Nanobody contacts on immunity protein 53: a worked design series

The target is immunity protein 53 of a bacterial polymorphic toxin system, from Bacteroidota; the chain used may be one domain of it. Immunity proteins of this kind protect a cell from its own toxins.

Target sequence: MKIFISPLAKPDWAVDKDVFIEALRTNWKEVIINKIEDESRKYSFTWSITQNDKDVLEGKLDKDGSTFVLESEDYLLLYKCSLYCREFMPSTAHIIFYDENYSFNLELNDKLSKKDFIDVL

The site poses a mixed chemical problem. Acidic residues (D12, D16, D18, E22, E87) lie among greasy or aromatic ones (W13, V19, F88), with A23, T26 and N27 alongside. A binder must cover the greasy parts without leaving the acids and the exposed backbone poorly matched.

The binder is a nanobody, numbered sequentially along its chain rather than by an antibody scheme.

Starting sequence: QVQLQESGGGLVQPGGSLRLSCAASGTSSSLNFMGWYRQAPGKERELVASILLSGQLIYAESVEGRFTISRDNVKNTLYLQMNSLKPEDTAMYYCRDYTTQSWGQGTQVTVSS

Structure prediction before any mutation:
Amino acid sequence: MKIFISPLAKPDWAVDKDVFIEALRTNWKEVIINKIEDESRKYSFTWSITQNDKDVLEGKLDKDGSTFVLESEDYLLLYKCSLYCREFMPSTAHIIFYDENYSFNLELNDKLSKKDFIDVL
Amino acid sequence: QVQLQESGGGLVQPGGSLRLSCAASGTSSSLNFMGWYRQAPGKERELVASILLSGQLIYAESVEGRFTISRDNVKNTLYLQMNSLKPEDTAMYYCRDYTTQSWGQGTQVTVSS
Repeated sequence: MKIFISPLAKPDWAVDKDVFIEALRTNWKEVIINKIEDESRKYSFTWSITQNDKDVLEGKLDKDGSTFVLESEDYLLLYKCSLYCREFMPSTAHIIFYDENYSFNLELNDKLSKKDFIDVL
Repeated sequence: QVQLQESGGGLVQPGGSLRLSCAASGTSSSLNFMGWYRQAPGKERELVASILLSGQLIYAESVEGRFTISRDNVKNTLYLQMNSLKPEDTAMYYCRDYTTQSWGQGTQVTVSS
């Protein structure tokens, strides 16, 4: 499953990639992070979480610092990482998650249950 | 809007200690999501330590075990306790409020024999 996490409207803020990257390393010891320094590219960095030498989640942050892309077949991990990403965005922002075809969209906040998240996937 | 003022920088010998302060004032100042950054001459500004909204503390690998970030909500002040200082820690140190995306003016730390 590939999902997007973004504000409803173009924000005046950006996720601080330095604190996000260091927090990834703190929370996932085996995380692999690739920084993208070319500002013409769509994404500013990517990461991969591995378990038993297998990639179980891939993530990206867009160059503007407002949209995360997460991809995983582990729906519990996808939920946990979605809430984690949300923590780095302003609490006042209206953040949604949605799929590539926009077949669902739902607000992402600290009150979103695991069941409500997984049921839309 | 928040205003941030760093203090506590200075000249110290290797192995010494300093405590930096960041006084926050203005509307919406809560100290809940803040961090310390540093910039050495000719280098990009880099993360030193942060407090996340969850209360989790984040440290750059180069300072972990030597530096401690903390806050005092009564004084509305963010702190950075710096121990076992090295010449590589020489930089201008800035605090940041991630909620307002505000920066302080900086305080100089110089570690030299």

In the starting model, the nanobody's R96 (CDR3) forms a salt bridge with the target's D16, which also takes a hydrogen bond from framework residue Y37. F33 (CDR1) covers F88, and L47 (framework) lies against D18, V19 and E22. CDR2 and the rest of CDR3 supply most of the other contacts.

Binding effects were judged in silico, from a model's score of each interface, and the structures are modelled too; nothing here was measured. Each variant is compared with the template, meaning the best design so far, and replaces it only if it shows a predicted gain.

Variant 1. Three changes were made together in CDR2: L52→F, L53→I and Y59→L. Predicted affinity was lower, so the template stayed as it was. In the template, L52 covered the target's E87 and F88, L53 lay against E87, and Y59 only grazed E22. The model placed none of the three new side chains with confidence. All three replacements are greasy, so loss of hydrophobic character is an unlikely cause at 52 and 53, but the trio cannot show which change did the harm.

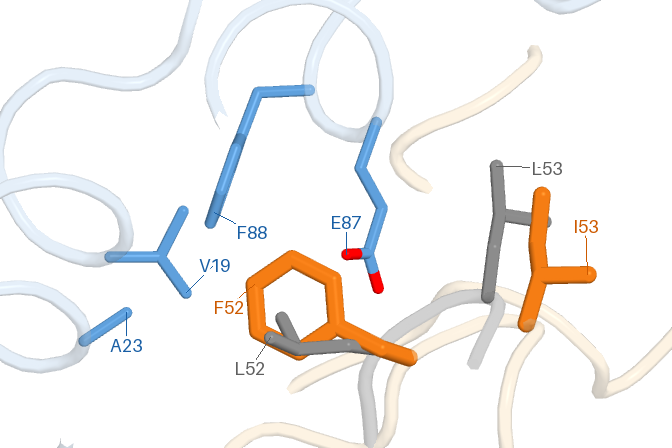
L52→F and L53→I laid onto the template's pose, near the target's V19, A23, E87 and F88; old side chains are gray, new ones orange and target residues blue. Each close-up shows one of several predicted models, with close polar atoms joined by dashes; the text follows the consensus of the predictions, so the two can differ.

Variant 2. The change was Q56→E, also in CDR2, and the predicted effect was negative. The template was kept. Q56 had been hydrogen-bonded to the target's N27; the position of E56 could not be modelled reliably. Glutamate is close to glutamine in size but carries a negative charge, which is probably unwelcome on a face this rich in acids.

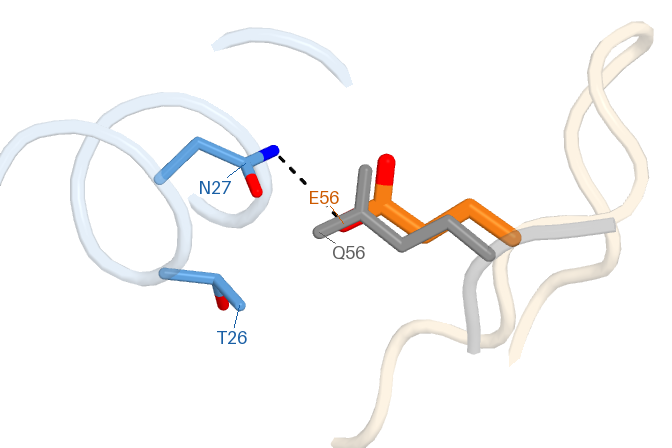
Q56→E, with the target's T26 and N27.

Variant 3. With S54→R, at the next CDR2 contact, came a predicted loss, and the template did not change. S54 had bonded to the target's E87 twice over, through its backbone and through its side chain. Arginine has the charge to attract E87, yet the model settled on no dependable position for it. Its much greater size is a likely reason: opposite charge may not help where a small residue already fits.

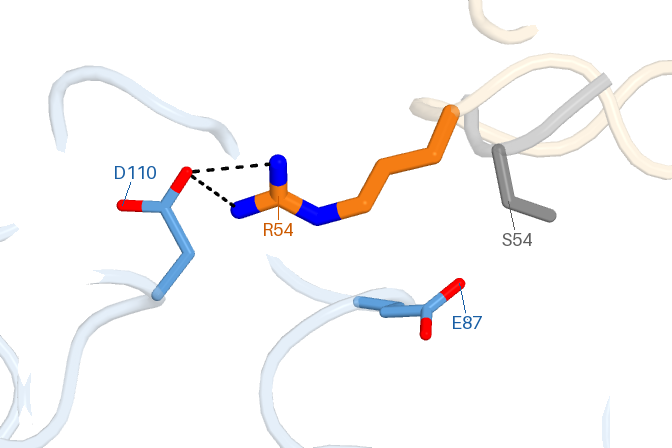
S54→R, with the target's E87 and D110.

Variant 4. The change M34→V, in CDR1, gave higher predicted affinity, and V34 was carried into the template. Neither the methionine nor the valine has a steady contact with the target, so the contacts do not explain the gain. Any benefit presumably arises within the nanobody itself.

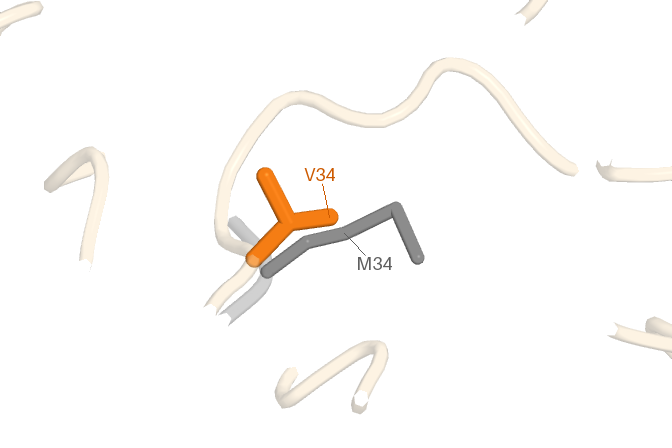
M34→V; no target residue is close enough to be drawn.

Variant 5. S50→N, at the start of CDR2, brought a large predicted loss, and the template was retained. S50 had only a glancing contact with the target's V19, and N50 had no trustworthy position in the model. Asparagine is larger than serine, and this spot may have little room to spare.

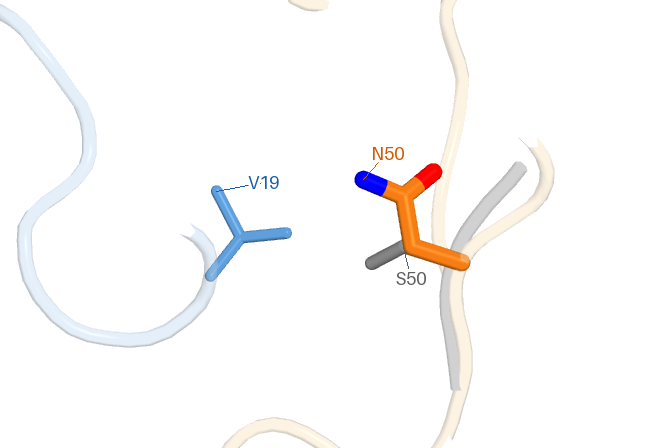
S50→N laid onto the template's pose, with the target's V19.

Variant 6. At the same position, S50→K was tried. Predicted affinity was again much lower, and the template stood. Lysine might have been expected to suit the nearby acids, but its placement was no more certain than asparagine's. Both replacements are bulkier than serine, which fits the idea that size is the limit here.

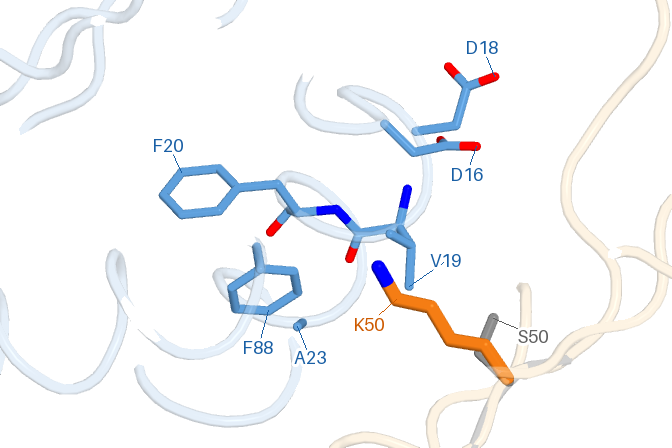
S50→K laid onto the template's pose, with the target's D16, D18, V19, F20, A23 and F88.

Variant 7. In CDR3, Q101→V had a strongly negative predicted effect, leaving the template unchanged. The side chain of Q101 had hydrogen-bonded to the target's backbone at D12 and A14 while also lying against W13. V101 was not placed with confidence. Valine's side chain cannot form hydrogen bonds, so the loss of that polar link is a reasonable explanation.

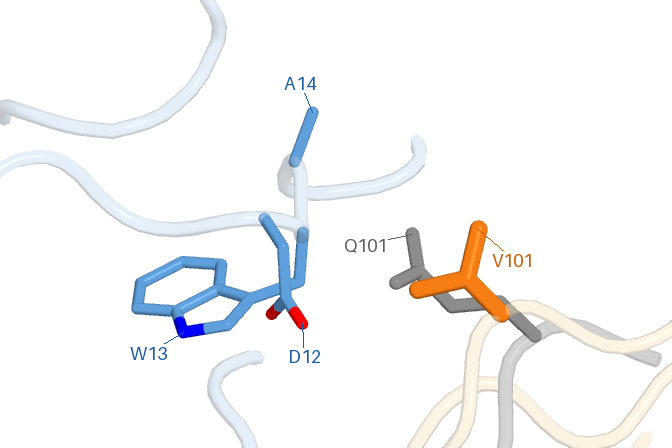
Q101→V, with the target's D12, W13 and A14.

Variant 8. Back in CDR2, Q56→Y was predicted to cost a great deal of affinity, and the template was not replaced. The glutamine's bond to the target's N27 was the contact at stake, and the model gave no firm position for the tyrosine. Tyrosine can form hydrogen bonds too, but it is a much bulkier, aromatic side chain, which may be what this position cannot take.

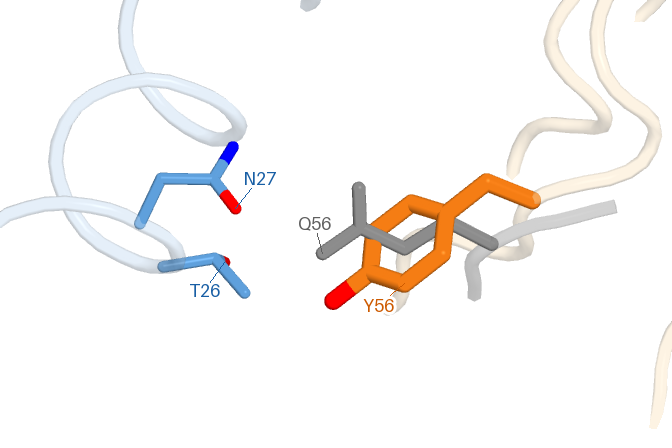
Q56→Y, with the target's T26 and N27.

Variant 9. I58→Q, near the end of CDR2, produced a large predicted loss; the template held. I58 had rested against the target's E22, A23 and T26, a purely nonpolar contribution from the nanobody's side. Q58 had no reliable modelled position. Swapping a greasy side chain for a polar one probably forfeits that packing.

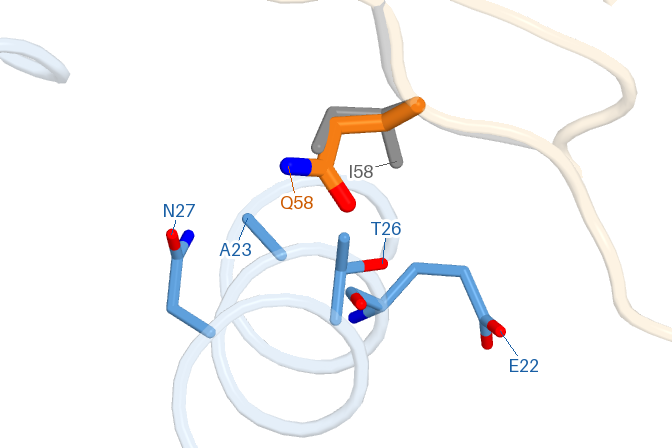
I58→Q laid onto the template's pose, with the target's E22, A23, T26 and N27.

Variant 10. L52→P was the change, and predicted affinity fell sharply, so the template remained. L52 had been covering the target's E87 and F88, whereas P52 could not be positioned with any assurance. Proline is smaller than leucine and also stiffens the backbone, either of which could disturb this part of CDR2.

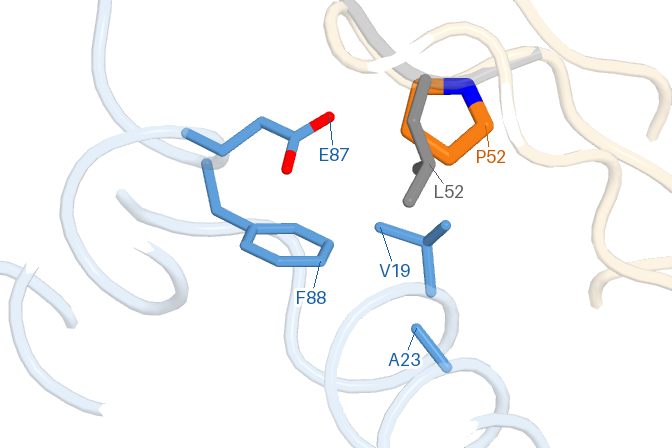
L52→P laid onto the template's pose, with the target's V19, A23, E87 and F88.

Variant 11. L52→F was now made by itself, and a large loss was predicted; the template was kept. This isolates one of the three changes in Variant 1, though on a template that now has V34, and suggests that the phenylalanine alone is enough to do harm. F52 again had no confident placement over E87 and F88. Phenylalanine is just as greasy as leucine, so its bulkier aromatic ring is the likelier problem.

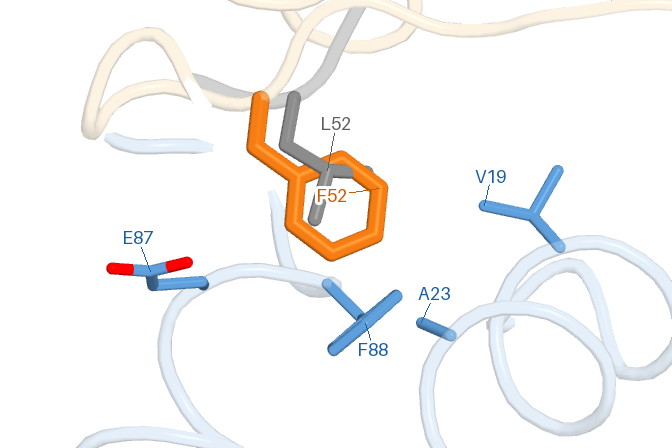
L52→F, with the target's V19, A23, E87 and F88.

Variant 12. The neighboring change L53→Q gave a large predicted gain, and Q53 entered the template. L53 had only lain against the target's E87. The side chain of Q53 instead hydrogen-bonds to the target's backbone at E87 and M89. A polar side chain probably suits this spot because there is exposed backbone for it to bond with.

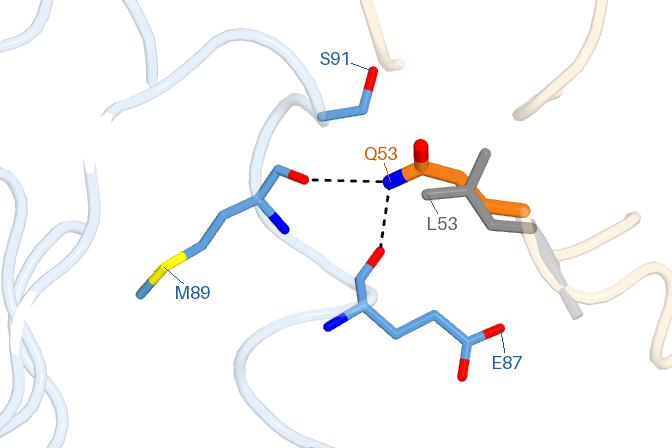
L53→Q, with the target's E87, M89 and S91.

Variant 13. S29→A, in CDR1, left predicted affinity essentially unchanged, and the template was not updated. Neither serine nor alanine makes a steady contact with the target, which is consistent with the flat result.

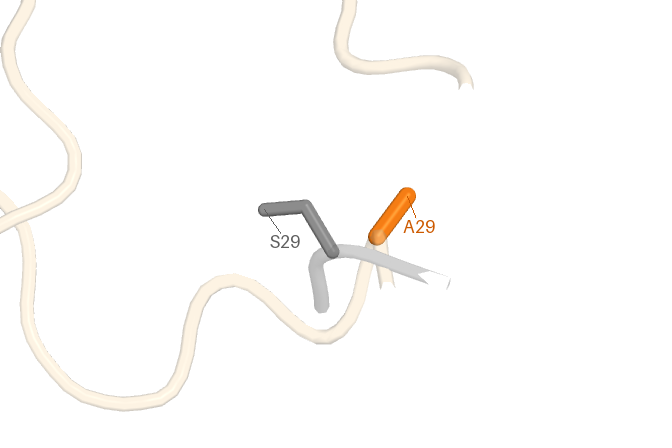
S29→A; no target residue is close enough to be drawn.

Variant 14. For Y98→F, in CDR3, the predicted effect was negative, and the template stayed in place. Y98 and F98 both lie against the target's D16 and V19. Elsewhere, F33 gained contact with V19, while Q101 lost its side-chain bond to the backbone of A14. The change itself removes only tyrosine's hydroxyl group, and the contacts at 98 do not show why that should matter.

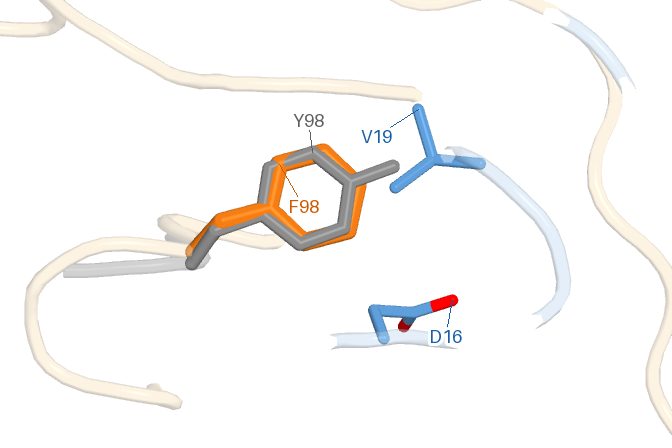
Y98→F, with the target's D16 and V19.

Variant 15. Three changes were made together: S28→G in CDR1, L52→I in CDR2 and T99→N in CDR3. Predicted affinity was higher, and all three joined the template. G28, like S28, has no steady target contact. I52 keeps E87 and F88 and adds Y84. T99 had touched nothing steadily, whereas the side chain of N99 hydrogen-bonds to the target's backbone at S91. Around them, F33 reached M89, and Q53 exchanged its side-chain bond to the backbone of E87 for a backbone-to-backbone bond and packing there. In return, L47 lost E22 and S54 lost its backbone bond to E87. The new contacts at 52 and 99 may both contribute, but nothing here separates the three changes.

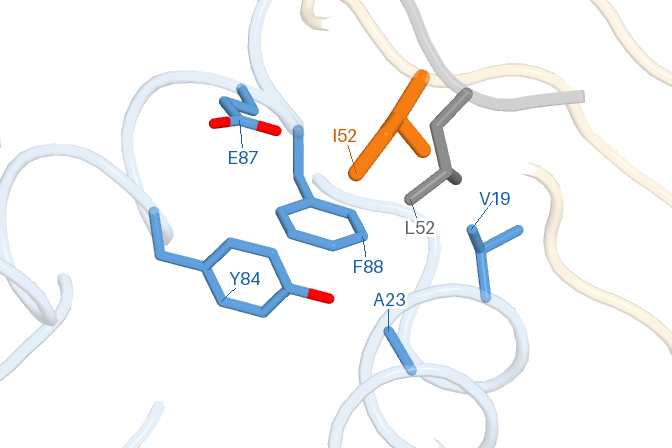
L52→I, with the target's V19, A23, Y84, E87 and F88.

Variant 16. I58→T brought a large predicted loss, so the template did not move. I58 had packed against the target's E22 and A23; T58 kept only A23. I52 also lost its contacts with Y84 and E87. The side chains of Q53 and Q56 gained bonds to the target's backbone, at E87 and A23, but Q53 gave up its backbone-to-backbone bond with E87. Threonine is smaller and more polar than isoleucine, so it probably fills this greasy spot less well.

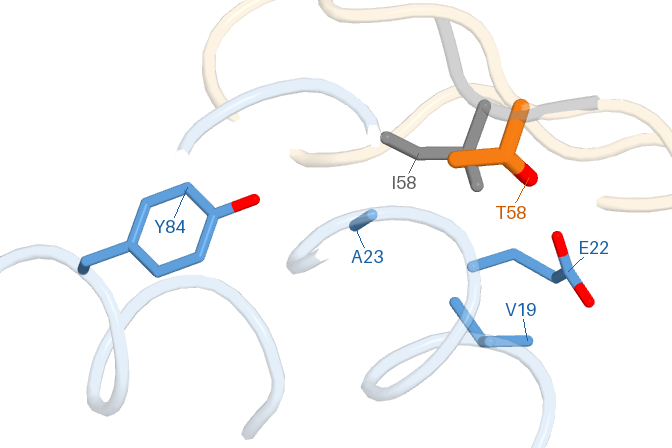
I58→T, with the target's V19, E22, A23 and Y84.

Variant 17. I58→Y likewise had a strongly negative predicted effect, and the template was left alone. The model could not place Y58 dependably against E22 and A23. Here the replacement is larger than isoleucine, and the added aromatic bulk may simply not fit.

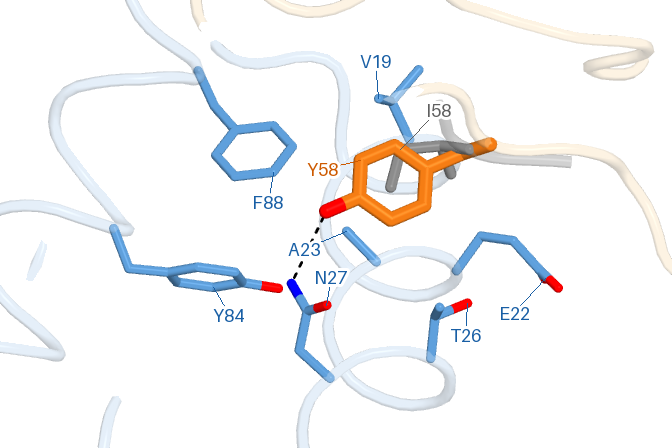
I58→Y, with the target's V19, E22, A23, T26, N27, Y84 and F88.

Variant 18. N99→D made no real difference to predicted affinity, and the template kept its asparagine. The side chain of D99 still bonds to the target's backbone at S91 and adds a bond to the side chain of S91. An extra modelled bond therefore need not mean a better prediction; the contacts do not say what offset it.

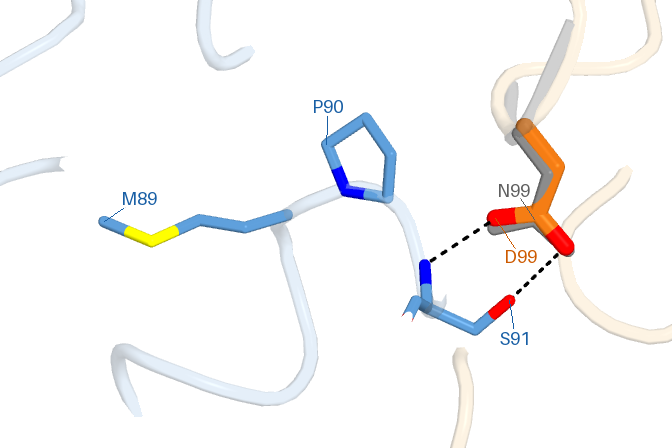
N99→D, with the target's M89, P90 and S91.

Variant 19. Q101→N was predicted to be neutral, and the template was unchanged. Q101 had by now only been packing against the target's W13, and N101 gives that up, coming no closer than a light touch on D12. Asparagine is shorter but still polar, unlike the valine of Variant 7, which may be why it is tolerated.

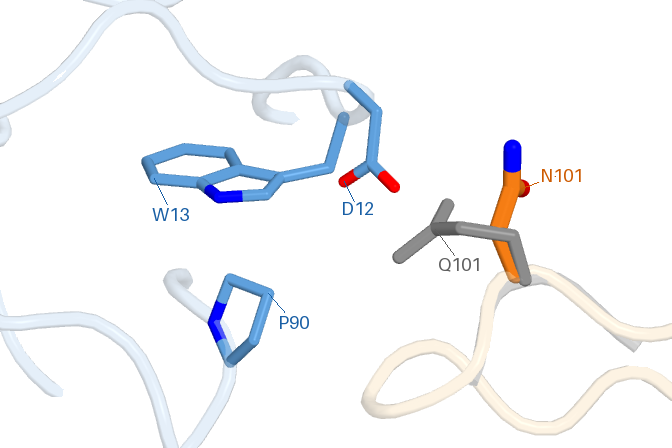
Q101→N, with the target's D12, W13 and P90.

The best design overall was the template set by Variant 15. It differs from the start by S28→G, M34→V, L52→I, L53→Q and T99→N, and its predicted affinity is much higher than the starting design's.

Final sequence: QVQLQESGGGLVQPGGSLRLSCAASGTGSSLNFVGWYRQAPGKERELVASIIQSGQLIYAESVEGRFTISRDNVKNTLYLQMNSLKPEDTAMYYCRDYNTQSWGQGTQVTVSS

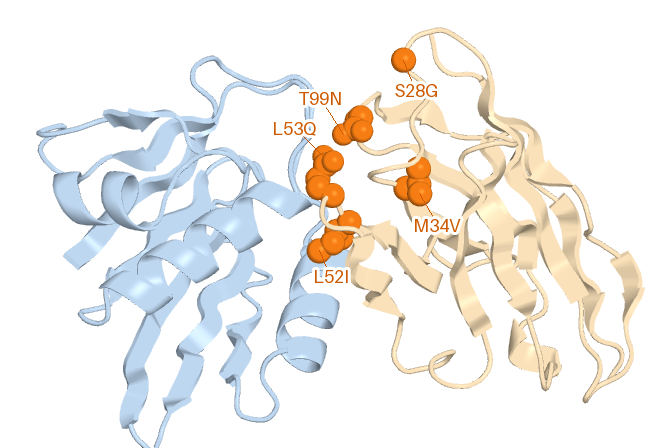
The whole final complex, with the target in pale blue, the binder in pale orange, and the side chains that differ from the start shown as orange spheres.

What does this target want from a binder? The predictions favor a CDR2 that alternates greasy and polar side chains. Position 52 needs a medium-sized aliphatic residue over E87, F88 and, in the final model, Y84. Leucine served, and isoleucine came in with a gain shared by two other changes, while phenylalanine and proline are best avoided. Position 58 calls for isoleucine against E22 and A23, since glutamine, threonine and tyrosine were all predicted to be much worse.

Between them, position 53 favors glutamine, which can bond to the target's exposed backbone near E87 and M89. Position 56 also favors glutamine, which reaches N27, over a negative charge or a bulky ring. Positions 50 and 54 favor small serine: the larger residues tried there lost, even when their positive charge seemed suited to the acids.

In CDR3, position 101 should stay polar, with glutamine and asparagine about equal and valine much worse. Tyrosine is preferred to phenylalanine at 98, for reasons the contacts leave open. Asparagine or aspartate at 99 can bond near S91, though the value of that bond was never isolated. R96 and Y37, which meet D16, and F33, which covers F88, were never varied, so their importance is inferred from the models alone.

Finally, the gain from M34→V is a reminder that a position without target contact can still matter, even when the model does not show why.